# Nanobody variants against a TrmB N-terminal domain protein

The target was a transcription regulator TrmB N-terminal domain-containing protein from unclassified Chloroflexota.

Target sequence: MSSQVLQADAMRNSKVRPWTFLTYHGRVLVYLVKHPQATCREIAQEAGVTERAIQKVIHDLIADGYIIRQKVGRGNNYQIHPELPMRHRMEREHAVGDLIRALG

Starting nanobody, numbered sequentially like the target: EVQLVESGGGLVQAGGSLRLSCAASGSISSILSMGWYRQAPGKQRVVVASINDDGNTFYSNSVKGRFTISRDNAKNTVYLQMNSLKPEDTAVYYCWLFTSNYRLYWGQGTQVTVSS

All structures and outcomes below were computed, and none was tested experimentally.

## The CDR3 loop

For L104E, the model expected binding to fall sharply. Binder L104 had rested against target P82, and with glutamate in its place no reliable complex was obtained. A nonpolar side chain suits the face of a proline ring, whereas a carboxylate would probably lose hydration there without finding a partner. The starting design remained the baseline.

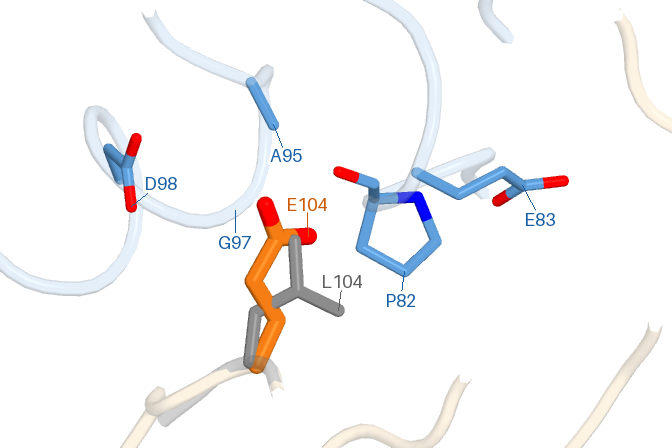
L104E superimposed on the earlier design's pose near target P82, E83, A95, G97 and D98, with the old side chain in gray, the new one in orange and target residues in blue. The close-ups each come from a single predicted structure, whose polar contacts are dashed; the description keeps to bonds found in a majority of the models.

T99D was evaluated for its effect on binding, and the prediction was favorable. Neither threonine nor aspartate at this CDR3 position made a consistent contact with the target, so the contacts did not explain the gain. An effect on loop shape or overall charge was possible. T99D was carried forward into the baseline.

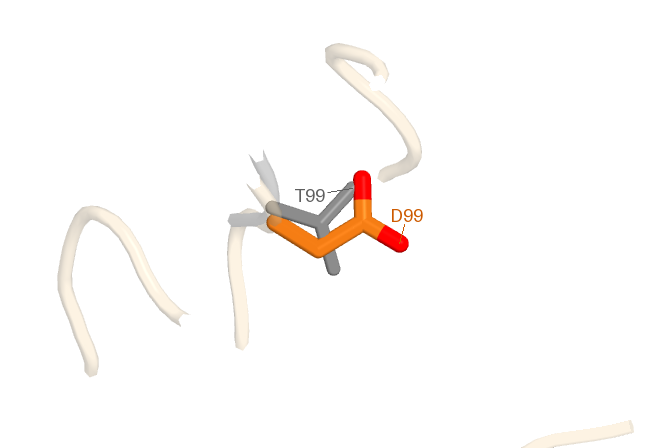
T99D in the binder, with no target residue close enough to be drawn.

## CDR2 and the contact with target R101

With N52E and N101I together, affinity was predicted to decrease. In CDR2, N52 had only grazed target Q79, whereas E52 lay against it and formed a hydrogen bond. In CDR3, I101 kept the hydrogen bond to target R101, which used the binder's backbone. Elsewhere, binder N56 gained a hydrogen bond to target Q70, while framework residues Y37 and V47 lost their contacts with target E83 and H81, respectively. The decline could not be assigned to either mutation, and neither was kept.

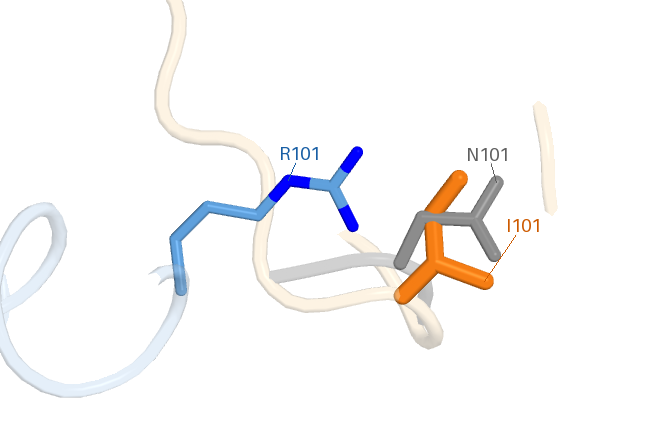
N101I in the binder beside target R101.

The R103E variant was modelled as binding less strongly than the baseline. Binder R103 had lain against target R101, placing like charges close together. Glutamate preserved the contact and made it a salt bridge, but the backbone hydrogen bond from binder N101 to the same arginine disappeared. Charge pairing at this site evidently did not ensure a better interface, and R103 was retained.

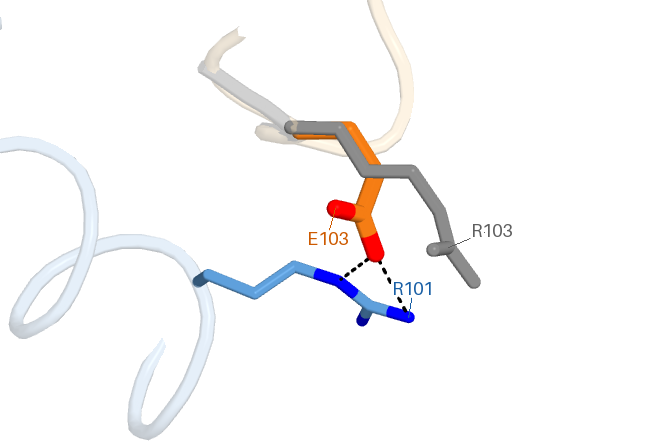
R103E in the binder beside target R101.

## Aromatic side chains of CDR3

Given W96H and R103Q, the binder was expected to bind much worse. The model could not place this variant with confidence. W96, at the base of CDR3, had covered target P82 and E83, and R103 had leaned on target R101. Histidine offers a smaller, more polar ring than tryptophan, and glutamine is shorter than arginine and uncharged. Either change could have contributed, and both were discarded.

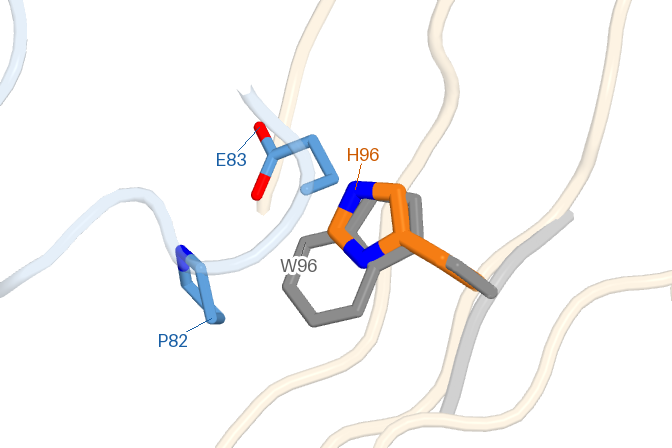
W96H in the binder with target P82 and E83.

For Y102W, predicted binding fell. In the baseline, binder Y102 sat among target V33, K34, I100, R101 and G104, a site lined largely by helical residues. Tryptophan kept these contacts except the one with K34. The larger indole may have fitted the site less closely than the phenol ring, and tyrosine stayed.

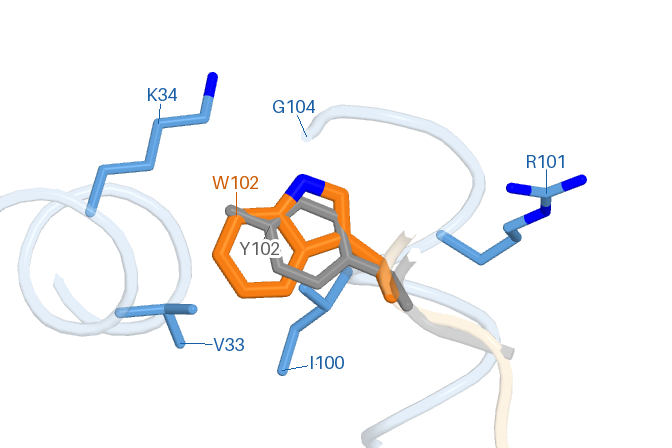
Y102W in the binder with target V33, K34, I100, R101 and G104.

Y102L was assessed next, and the computed effect was strongly unfavorable. Leucine still touched target I100, R101 and G104 but no longer reached V33 or K34. Binder F98 also lost its packing against target G97 and I100. This suggested that tyrosine both spanned its own site and helped seat the neighboring part of CDR3, which the shorter aliphatic side chain could not do. The mutation was not kept.

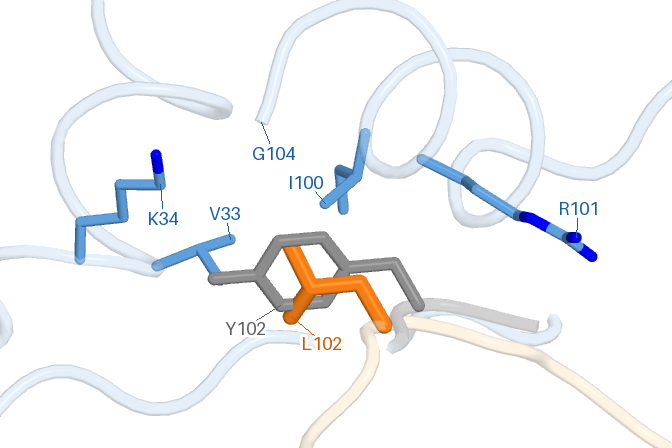
Y102L in the binder with target V33, K34, I100, R101 and G104.

With W96I alone, affinity was expected to decrease markedly. The packing of binder W96 on target P82 and E83 gave way to an uncertain binding mode. Isoleucine is hydrophobic but lacks a broad, flat face, so the result implied that hydrophobicity alone was insufficient. It also made the loss of tryptophan a plausible contributor to the earlier W96H and R103Q result. W96 was retained.

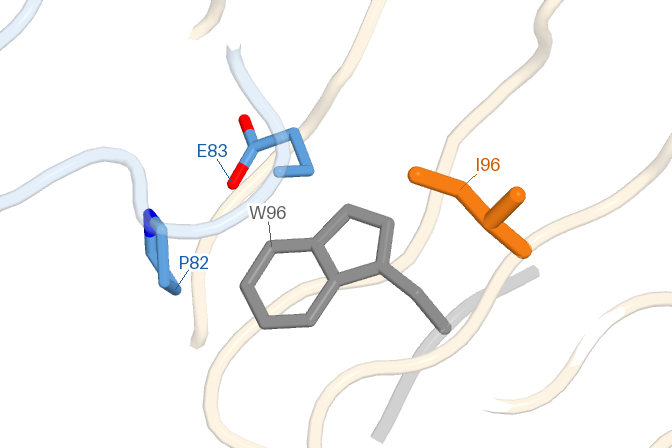
W96I in the binder with target P82 and E83.

The F98L variant was predicted to bind far less strongly than the baseline. Binder F98 had bridged target P82 and the helical residues G97 and I100, and the leucine variant yielded no dependable complex. Because glycine has no side chain, it leaves backbone exposed for a flat ring to lie against. Leucine probably covered too little of this surface, and the baseline was unchanged.

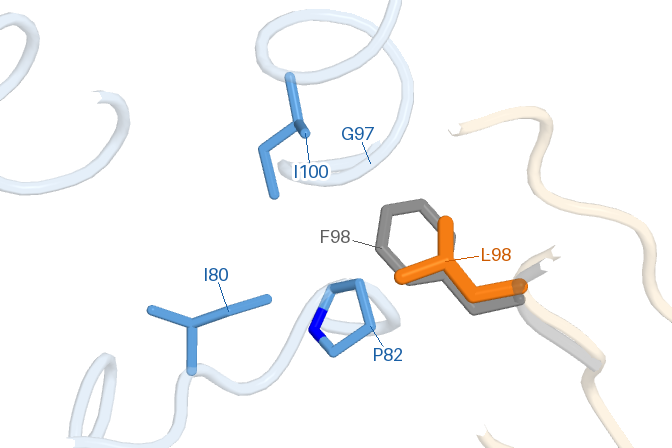
F98L in the binder with target I80, P82, G97 and I100.

## Polar and aromatic positions in CDR2 and CDR3

Given R103D, the binder was expected to bind the target worse. Like glutamate, aspartate stayed against target R101 and replaced the like-charge pairing with a salt bridge. This time the backbone hydrogen bond of binder N101 survived, so its loss could not account for both acidic variants. The contacts left the decline unexplained, although a salt bridge can repay less than the cost of desolvating its charges. Arginine again stayed.

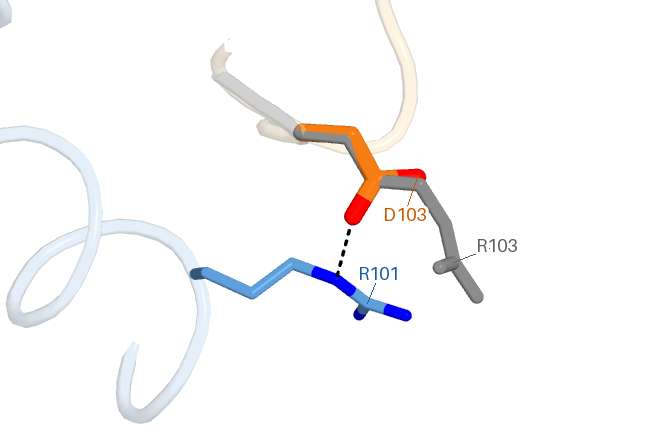
R103D in the binder beside target R101.

For N52D, the model expected binding to fall. Aspartate formed a hydrogen bond to target Q79, a strand residue that the asparagine had scarcely reached. Both variants with an acid at binder position 52 had thus gained this bond and fared worse, although only this one isolated the position. A neutral amide may have been poor compensation for bringing a charge to the interface. N52 was retained.

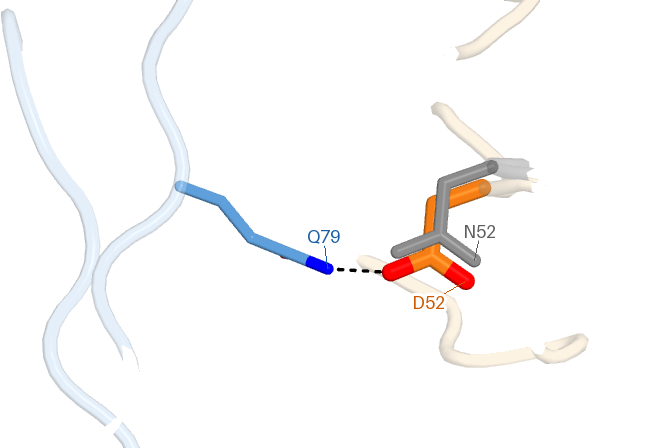
N52D in the binder beside target Q79.

F58K and Y102F were evaluated together, and the prediction was strongly unfavorable. No credible binding arrangement emerged. In CDR2, F58 had packed against target I68 and H81, and lysine put a flexible, charged chain in place of that ring. Y102F kept the ring that had occupied the site between target V33 and R101 but removed its hydroxyl. The two effects could not be separated, and neither mutation was kept.

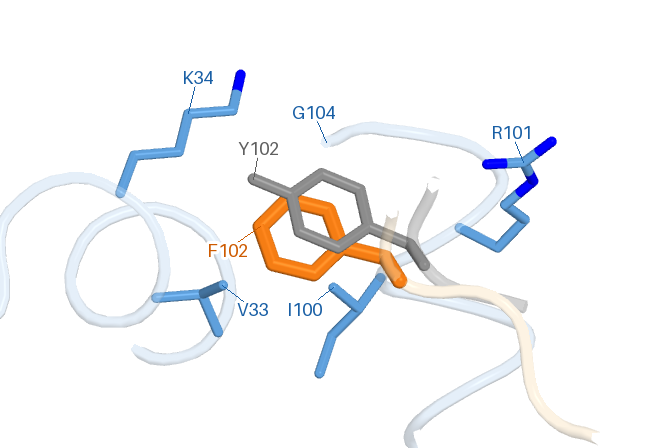
Y102F in the binder with target V33, K34, I100, R101 and G104.

With T57S, affinity was predicted to stay about the same. Binder T57 in CDR2 had made only a glancing contact with target Q70, and serine made no persistent one. Removing a methyl group at the rim of the interface apparently cost little. The baseline kept threonine.

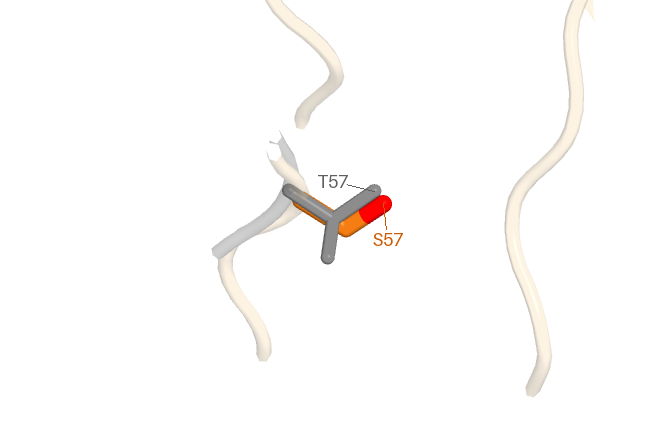
T57S in the binder, with no target residue near enough to be drawn.

The R103P variant was modelled as binding far less strongly than the baseline. The contact of binder R103 with target R101 could not be compared, because the variant's placement was unreliable. Proline removes the long side chain, restricts the backbone and lacks an amide hydrogen. It may therefore have distorted the stretch of CDR3 carrying Y102 and L104, and it was discarded.

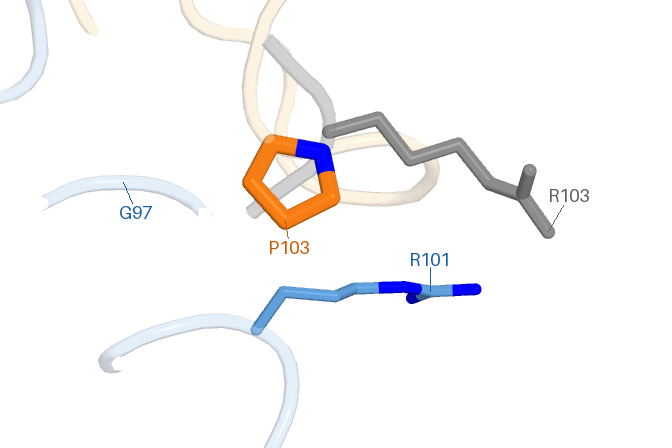
R103P superimposed on the earlier design's pose, with target G97 and R101.

Given F58Y and Y102I, the binder was expected to bind much worse. Here too the model settled on no trustworthy complex. F58Y added a hydroxyl to the ring facing target I68 and H81, while Y102I removed the ring that had reached target V33 and K34. The Y102L result made isoleucine a plausible cause, but F58Y was never examined alone. Neither mutation was carried forward.

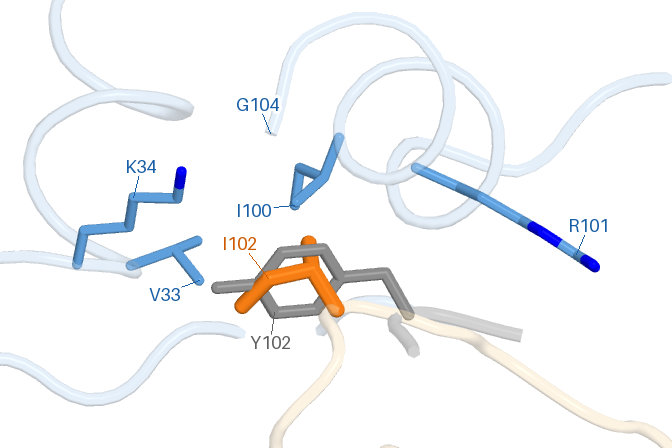
Y102I in the binder with target V33, K34, I100, R101 and G104.

## The surface around target I80

For S33Y, predicted binding rose. Binder S33 in CDR1 had only brushed target P82, whereas tyrosine packed against the strand residues Q79 and I80 and hydrogen-bonded to the I80 backbone. Its length and hydroxyl probably let it cover new surface while satisfying a main-chain polar group. The gain came despite binder Y37 and V47 losing their respective contacts with target E83 and H81. S33Y joined T99D in the baseline.

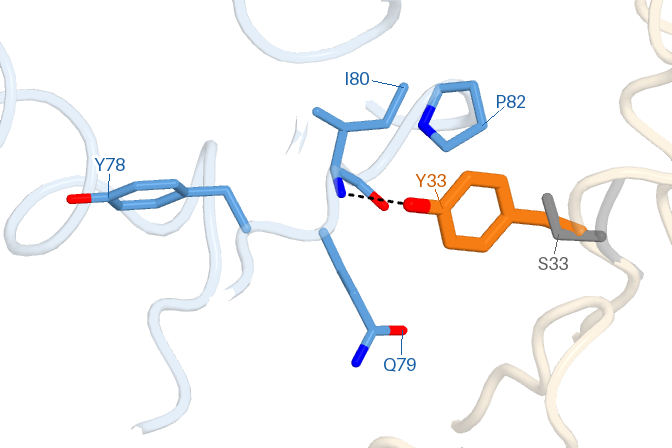
S33Y in the binder with target Y78, Q79, I80 and P82.

T57I and F98W were evaluated together, and the predicted effect was favorable. Binder I57 remained peripheral, lightly touching target Q70 and Q79. W98 kept the phenylalanine's contacts with target P82, G97 and I100, extended to V33 and I80, and hydrogen-bonded to the G97 backbone, as an indole NH can and a phenyl ring cannot. Binder Y33 also gained packing on target P82, and binder N56 on target Q79. The contacts pointed toward W98, but no variant isolated its contribution. Both mutations were kept.

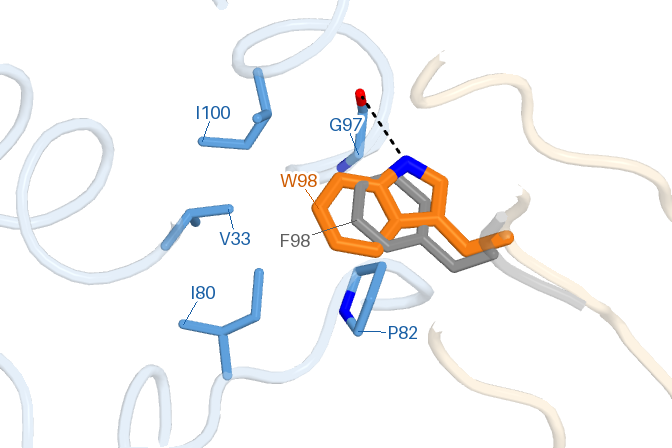
F98W in the binder with target V33, I80, P82, G97 and I100.

## The final design and its interface

The best design carried S33Y, T57I, F98W and T99D. It was predicted to bind far better than the starting nanobody, and its interface was modelled with confidence.

Final sequence: EVQLVESGGGLVQAGGSLRLSCAASGSISSILYMGWYRQAPGKQRVVVASINDDGNIFYSNSVKGRFTISRDNAKNTVYLQMNSLKPEDTAVYYCWLWDSNYRLYWGQGTQVTVSS

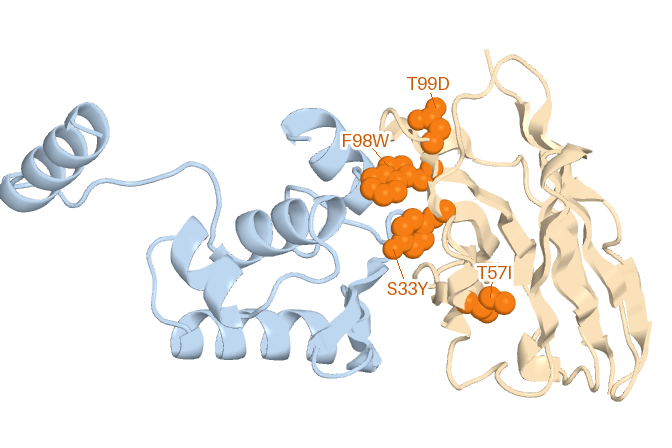
The whole final complex, with the target in pale blue, the binder in pale orange and the side chains that differed from the start as orange spheres.

The predictions favored a binder that surrounded target P82 with aromatic and nonpolar side chains: Y33, W96, W98 and L104. Position 98 needed an aromatic ring, and tryptophan there, introduced alongside T57I, reached target V33 and I80. Both Y33 and W98 combined packing with a hydrogen bond to the target backbone. At position 102, tyrosine was preferred over tryptophan and leucine for the site formed by target V33, I100, R101 and G104. Aspartate was favored at 99 for reasons the contacts did not reveal, while position 57 appeared tolerant.

Binder F58 covered target I68 and H81, although it was changed only in double mutants. Framework R45, V47 and W106 completed the interface along target E83, L84, P85 and A95, with R45 hydrogen-bonding to the E83 backbone; none of these was varied.

The predictions argued against aliphatic replacements for the rings at binder positions 96, 98 and 102, against glutamate at 104 and against proline at 103. They also disfavored acids at 52 and 103, even though these formed a new hydrogen bond or salt bridge. Overall, they favored well-fitted rings and backbone hydrogen bonds over added charge pairing with this target's side chains.